The starting design was a 117-residue nanobody that sat against its target, a DUF4258 domain-containing protein from Alphaproteobacteria, mainly through CDR2. All structures and binding changes described here were computed, not measured in the laboratory.

Target sequence: MEGLFVSAHANARMNQRGIRGEVVEVLFAYGRRERSSGADVYFMDRAARQRVRGAIGAKAYARLEKGLDAYLVVSNDGTLITTAKRLRRFRR

Starting nanobody, numbered sequentially rather than by an antibody scheme: QVQLVESGGGLVQAGGSLRLSCAASGITVSNYYMAWYRQDPGKQRALVARILNLGTLVYDDSVKGRFTISRDNAKNTVHLQMNSLKPEDTAVYYCNAYDEDTGEEYWGQGTQVTVSS

Structure prediction before any mutation:
């Protein structure tokens, strides 16, 4: 599998948004991939979370679990376009 | 006692290539985010390239396509292949190791790269 590329600017924005590099790597490696308008979206569904837990173990998974509500948008050449956290709540 | 030792710097003509090496001891490079930073006089160190644990690659836009970071886990080393060098690439380059979970961070002593026109 080809690796993910991230610009230094995008890396800084990830940090500012509180999105850990480990989460980005796990989303790209194990996340569900869906194609959208010339880019791929990676996110965690239940099966993907089970894959992560199986791959890295319960201790490491517990440490990451809160962060796995993020998603990636990745261009066709493997470059991270954007990443964002999912809205935690919407009824307030 | 963690030690990062850079090598491979020097003087090179524009258009040339250099390969920087960072030999690590006291840590295992695969457990850290490994990076190369550069420092210009009077400025803060700036990220040039980083490699994350699963192989995610981070590059500054000015070096993407010209520089390649890589990791050799067997030799516990990290490299920066610098191609198509420009005078603007002249700086001191530092190896960096960072553990995102603990905040541990280590630096090498730096290696000078000088690119003549």
């Amino acid at each position: 599998m080809e690796g993910l590329f991230v610009s230094a600017h995008a890396n800084a924005r990830m940090n500012q948004r509180g999105i850990r590099g480990e989460v980005v790597e796990v989303l790209f490696a194990y996340g569900r991939r869906e194609r959208s308008s010339g880019a791929d979206v990676y996110f965690m569904d239940r099966a993907a979370r089970q894959r992560v837990r199986g791959a890295i173990g319960a201790k490491a998974y517990a440490r990451l679990e809160k962060g796995l509500d993020a998603y990636l948008v990745v261009s066709n050449d493997g470059t991270l376009i954007t990443t964002a956290k999912r809205l935690r709540r919407f009824r307030r | 006692q963690v030690q990062l030792v850079e090598s491979g710097g020097g003087l090179v003509q524009a258009g040339g290539s250099l390969r920087l090496s960072c030999a690590a001891s006291g840590i295992t490079v695969s457990n850290y985010y490994m990076a190369w930073y550069r420092q210009d006089p009077g400025k803060q160190r700036a990220l040039v390239a980083r490699i994350l644990n699963l192989g995610t690659l981070v590059y500054d836009d000015s070096v993407k396509g010209r520089f390649t970071i890589s990791r050799d886990n067997a030799k516990n080393t990290v490299h920066l292949q610098m191609n198509s060098l420009k005078p603007e690439d002249t700086a001191v380059y530092y190896c960096n190791a960072y553990d995102e979970d603990t905040g541990e961070e280590y630096w090498g002593q730096g290696t000078q790269v000088t690119v003549s026109s």

The nanobody's L57 and Y59 paired backbone to backbone with the target strand at L4 and V6 and with A8 just beyond, while their side chains lay against target F5. Nanobody residues 52 to 56 gathered around E25 on a target helix, and R50 hydrogen-bonded to target N11. Y33 in CDR1 met target G21 and E22. In CDR3, E100 and D101 formed salt bridges with target R20, D101 also reaching R63. Each substitution below was made in the nanobody, on the current lead.

The R50K+V58L variant was predicted to bind more weakly than the start. R50 and V58 had both contacted target N11, and V58 also V6. A shorter cation and a bulkier neighbor may have fitted that patch poorly, but no reliable pose emerged.

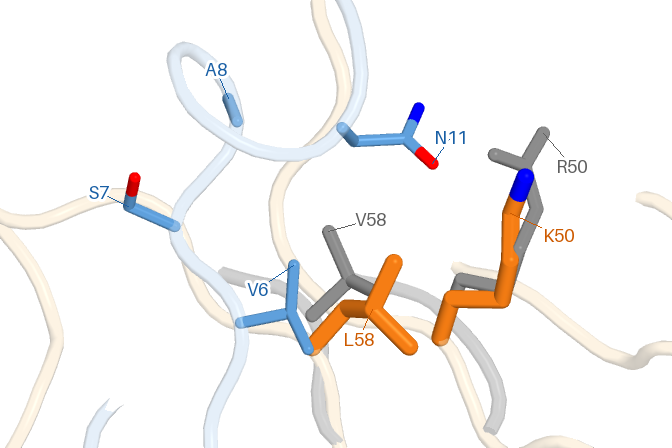
R50K+V58L near target V6 and N11, with old side chains gray, new ones orange and target residues blue. Each close-up shows one of several predicted models, with close polar atoms joined by dashes; the description keeps to bonds found in a majority of the models.

R50I+N53V+L57M was computed to fall far short of the current lead, and could not be placed with confidence. Isoleucine could not replace R50's hydrogen bond to target N11, though the changes beside target E25 and F5 may also have mattered.

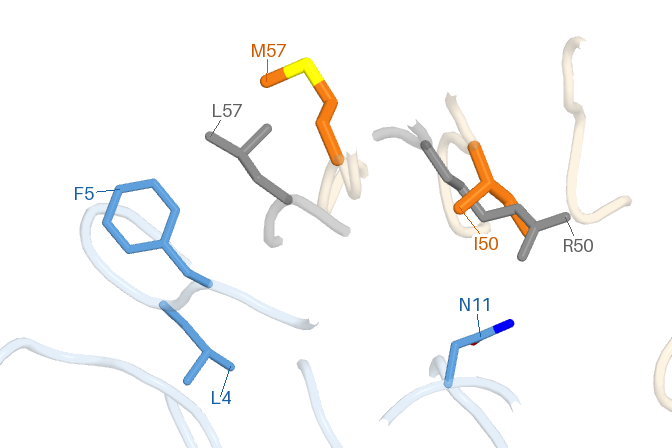
R50I and L57M near target L4, F5 and N11.

For L54G+Y59L, predicted binding improved, and it became the current lead. G54 and L59 kept their backbone hydrogen bonds but gave up side-chain contact with target E25 and F5, respectively, and nanobody N53 lost its bond to E25. These losses did not explain the gain.

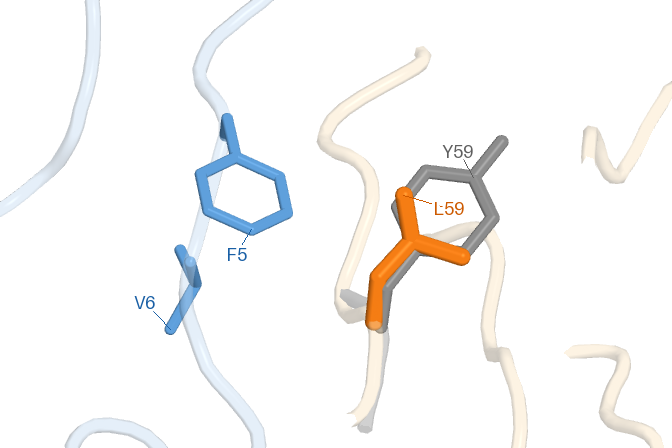
Y59L beside target F5 and V6.

N31S+N53P+G54R made a far stronger predicted binder and was carried forward. Position 31 stayed clear of the target, and position 53 still only grazed target E25. R54 kept the backbone bond to E25 and added side-chain contact. Positive charge near that glutamate, or proline stiffening the loop, may have helped, but neither was tested alone.

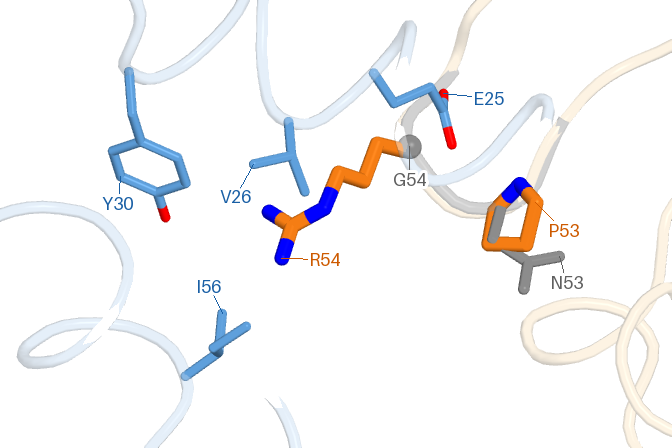
N53P and G54R near target E25, V26, Y30 and I56.

R54D+L57I was probably far looser than the current lead, by the prediction, and had no dependable pose. Aspartate brought like charge toward target E25, while isoleucine put a branch close to the backbone that had paired with target L4 and V6. Either could have been costly.

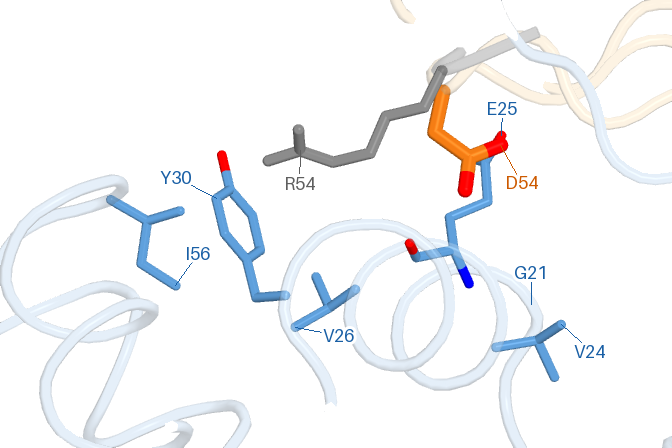
R54D, overlaid on the earlier design's pose, near target E25, V26 and Y30.

The G55A+D101G variant was expected to bind much more weakly. A55 lost glycine's backbone bond to target E25 and merely brushed G3 and L4, perhaps because the turn needed glycine's flexibility. G101 abandoned the salt bridges to target R20 and R63. Nanobody L59, which by then touched target F5, lost that contact too.

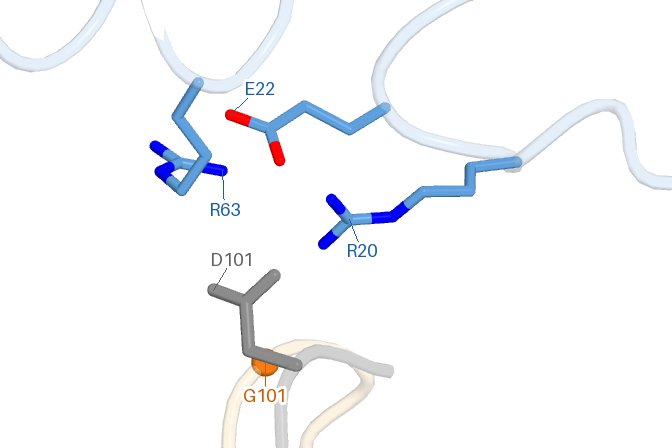
D101G near target R20, E22 and R63.

L57F+V58E badly underperformed the current lead in the prediction, leaving its position uncertain. A rigid ring replaced the leucine against target F5, and a charge replaced the valine against V6 and N11. Covering a carboxylate with a partly nonpolar surface would plausibly be unfavorable.

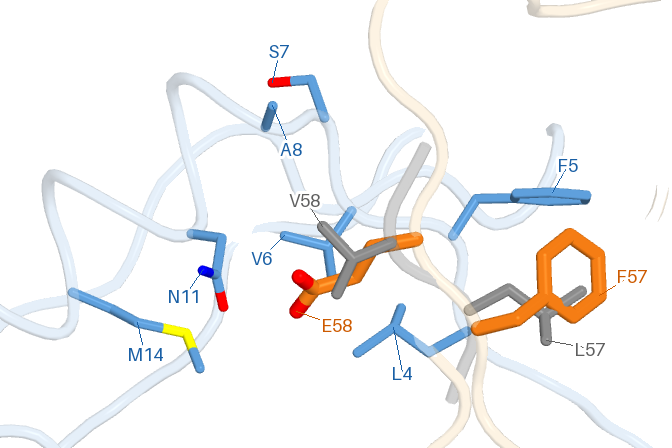
L57F+V58E, overlaid on the earlier design's pose, near target F5, V6 and N11.

With L52I+L57W+D101E, computed binding weakened sharply and no trustworthy pose remained. Each substitution kept the general chemistry but changed shape or reach, at target G21 and E25, at F5, and at R20 and R63, respectively. The blame could not be apportioned.

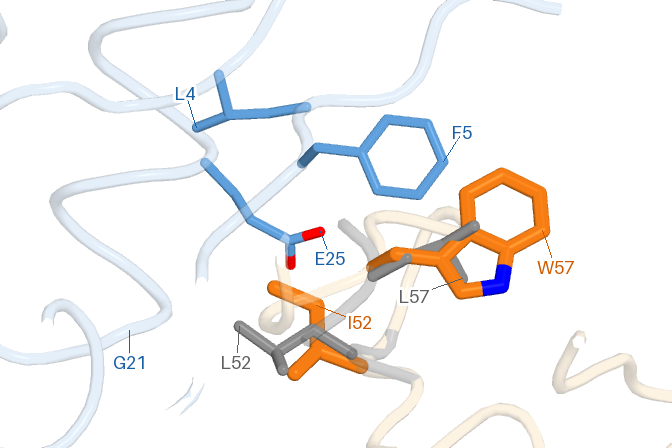
L52I and L57W, overlaid on the earlier design's pose, near target F5, G21 and E25.

T56D+L57K+E100K left the nanobody a much weaker predicted binder, without a settled pose. T56 had hydrogen-bonded to target E25 and E100 had paired with target R20, so both replacements probably introduced repulsion. Lysine also put a charge beside target F5.

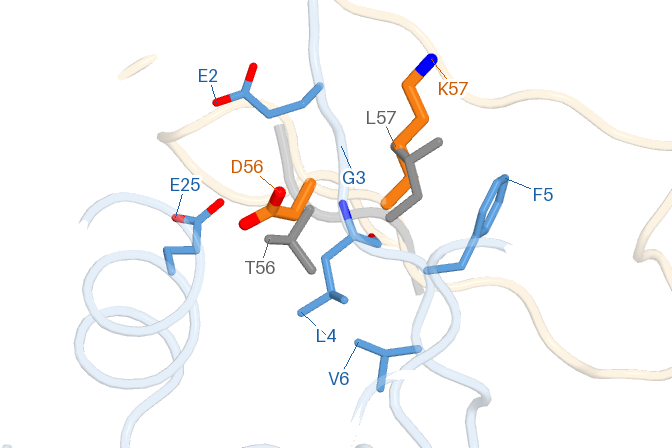
T56D and L57K, overlaid on the earlier design's pose, near target L4, F5 and E25.

E100D alone was modelled as far looser than the current lead. Aspartate kept the salt bridge to target R20 but lost the close packing against it and the hydrogen bonds to the backbone of G21 and E22. Charge alone was evidently insufficient, and glutamate's extra methylene seemed to make the fuller fit easier.

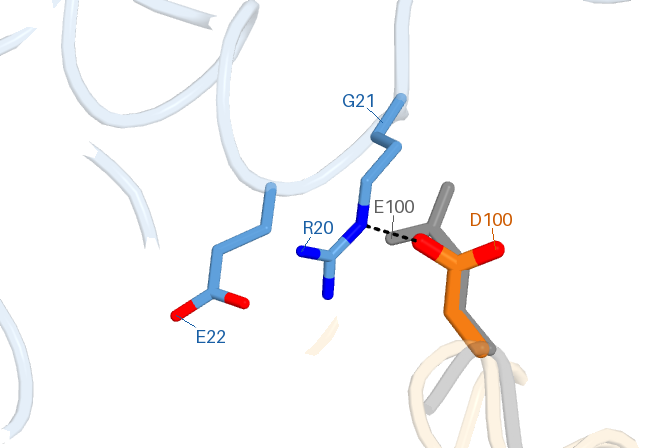
E100D beside target R20, G21 and E22.

The Y33D+L59Y+E100D variant was predicted to bind more weakly, though less drastically so. D33 lost tyrosine's contacts with target G21 and E22, and Y59 behaved like leucine. Here D100 did nestle against target R20 and reach the E22 backbone, so aspartate's fit apparently depended on its surroundings. Nanobody R50 also regained a bond to target N11 that had lapsed in the lead.

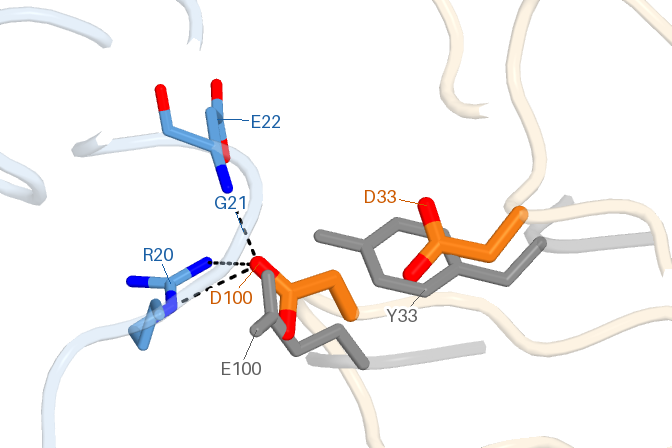
Y33D and E100D near target R20, G21 and E22.

L52H performed far below the current lead in the calculation and yielded no credible pose. Leucine had rested against target G21 and E25. Glycine leaves a helix surface exposed to close packing, which a flat, polar imidazole probably suited less well.

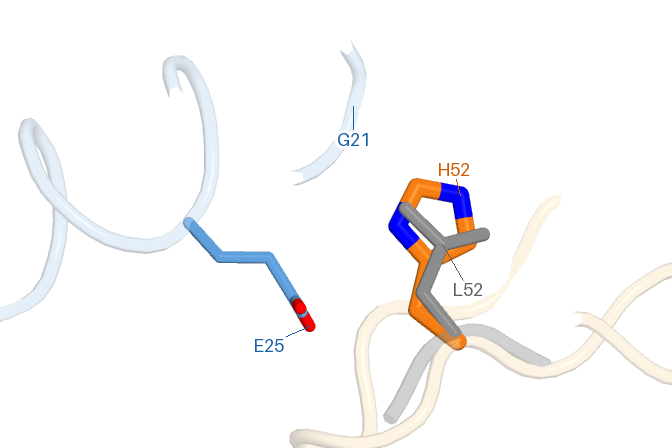
L52H beside target G21 and E25.

For L57R+L59V, predicted binding weakened. R57 preserved the backbone pairing with target L4 and V6 but lost contact with F5. V59 still touched F5 and bonded to V6, but no longer to A8. Both ends of the paired segment had given something up.

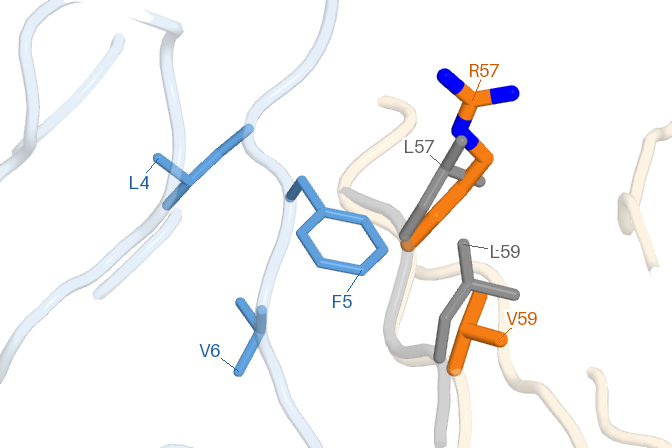
L57R+L59V along target L4, F5 and V6.

L57G made a far weaker predicted binder. Glycine lost both the F5 contact and the backbone pairing, only skimming target V6, which suggested that a side chain here steadied the strand. Nanobody L59 left target F5, and E100 lost its bonds to the target backbone. New links from R50 to target N11 and from R54 to target E22 did not compensate.

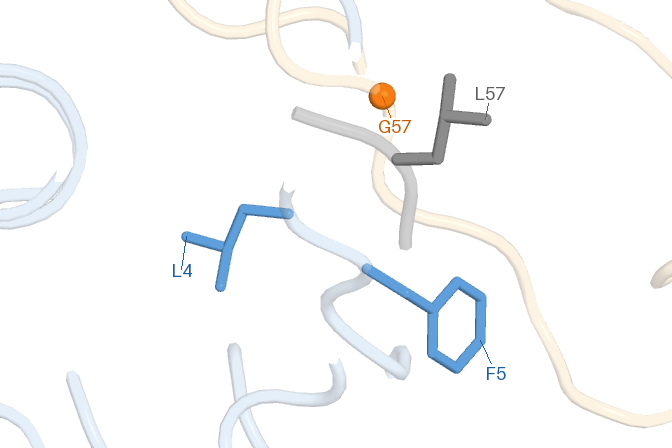
L57G beside target L4 and F5.

Y33F+L59Y+E100R was expected to be much looser than the current lead, and its pose was unresolved. Phenylalanine lacked tyrosine's hydroxyl, while Y59 had fitted in earlier designs. The likeliest cause, although not isolated, was arginine facing target R20 in place of a salt-bridging glutamate.

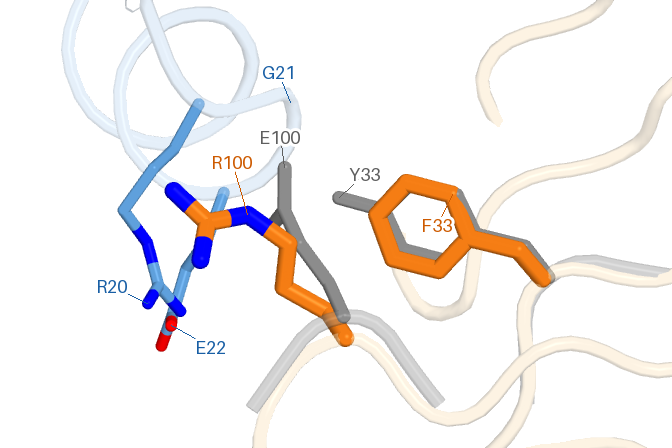
Y33F and E100R, overlaid on the earlier design's pose, near target R20, G21 and E22.

The Y33H variant was predicted to bind more strongly and became the current lead. Histidine touched target G21 only lightly and lost the bond to the E22 backbone, but nanobody E100 gained a backbone hydrogen bond to target R20. The smaller ring may have let CDR3 settle more favorably.

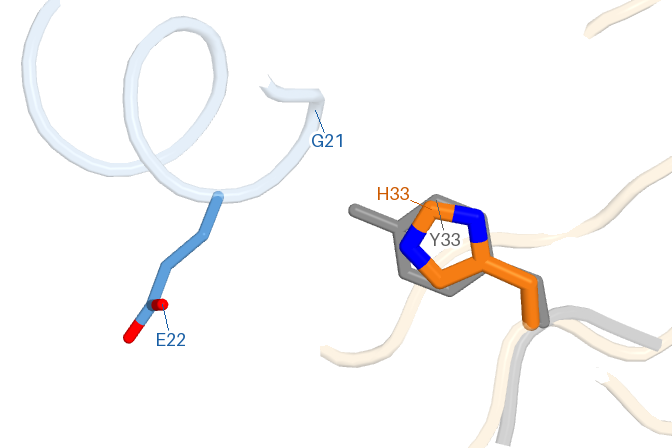
Y33H beside target G21 and E22.

D101H performed about like the current lead in the prediction and was not retained. Histidine replaced the salt bridges with hydrogen bonds to target R20, E22 and R63, while nanobody E100 lost its salt bridge to R20. Relief of aspartate's repulsion with E22 may have offset the lost attraction.

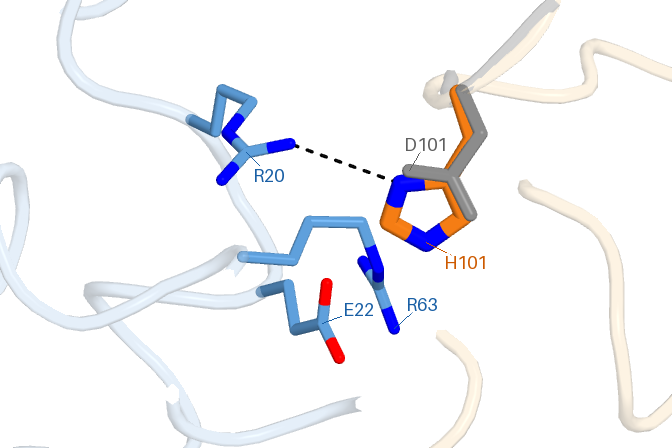
D101H among target R20, E22 and R63.

With R54M+L59Y, computed binding weakened. Both residues reproduced their predecessors' contacts, M54 with target E25 and Y59 with F5, V6 and A8, so the contacts offered no explanation. Losing positive charge near E25 was one possibility, and a preference for leucine at 59 another.

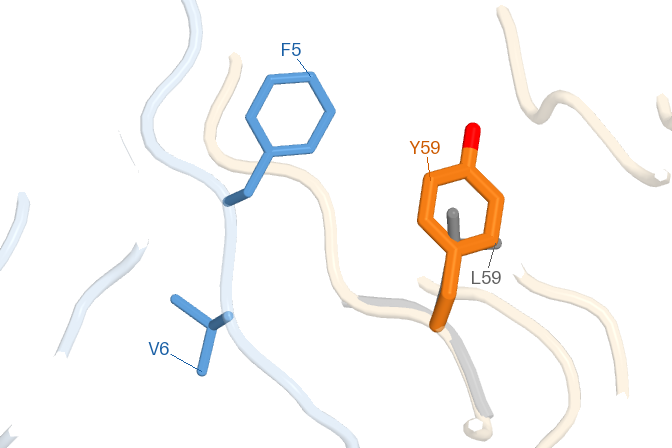
L59Y beside target F5 and V6.

R50L left the nanobody a far weaker predicted binder, with no convincing pose. Leucine could not supply arginine's hydrogen bond to target N11. Together with the earlier lysine and isoleucine variants, this suggested a need for arginine's long reach and polar tip.

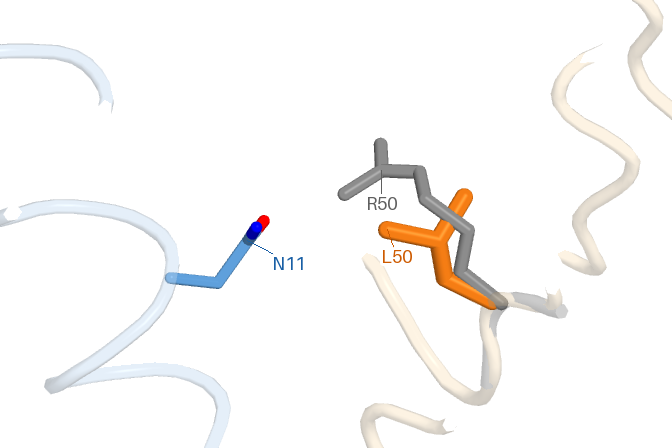
R50L, overlaid on the earlier design's pose, near target N11.

The best design overall carried N31S+Y33H+N53P+L54R+Y59L. It was predicted to bind far better than the start, with a confidently modelled interface.

Final nanobody: QVQLVESGGGLVQAGGSLRLSCAASGITVSSYHMAWYRQDPGKQRALVARILPRGTLVLDDSVKGRFTISRDNAKNTVHLQMNSLKPEDTAVYYCNAYDEDTGEEYWGQGTQVTVSS

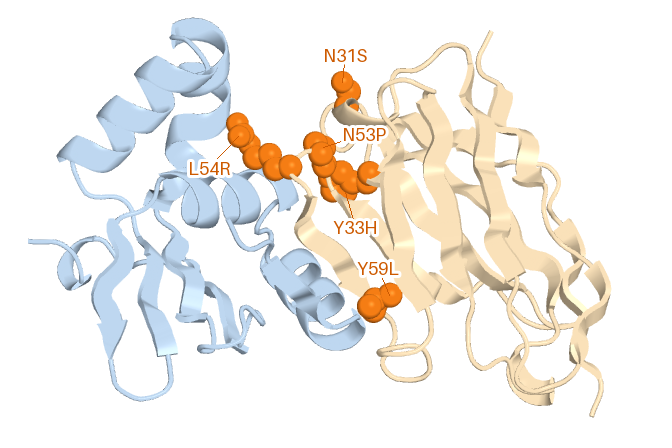
The final complex, with the target pale blue, the nanobody pale orange and side chains that differ from the start as orange spheres.

Against this target, the predictions favored a CDR2 that paired its backbone with target L4, V6 and A8, with nanobody L57 and L59 against F5 and V58 against V6 and N11. Every variant that replaced L57 fared worse, although only glycine was tested alone. Target N11 was best met by R50. Around target E25, the favored arrangement was nonpolar L52, a P53-R54-G55 turn and the hydroxyl of T56, with the evidence for positions 53 to 56 coming only from combined substitutions.

At target R20, the predictions favored glutamate at nanobody position 100, long enough to bond readily to the neighboring backbone as well. Position 101 accepted either aspartate or hydrogen-bonding histidine, and histidine was preferred to tyrosine at 33. They argued against acids facing target E25, bases facing R20, histidine at 52 and a nonpolar residue at 50, and against assuming that a side chain of the same charge would fit as well.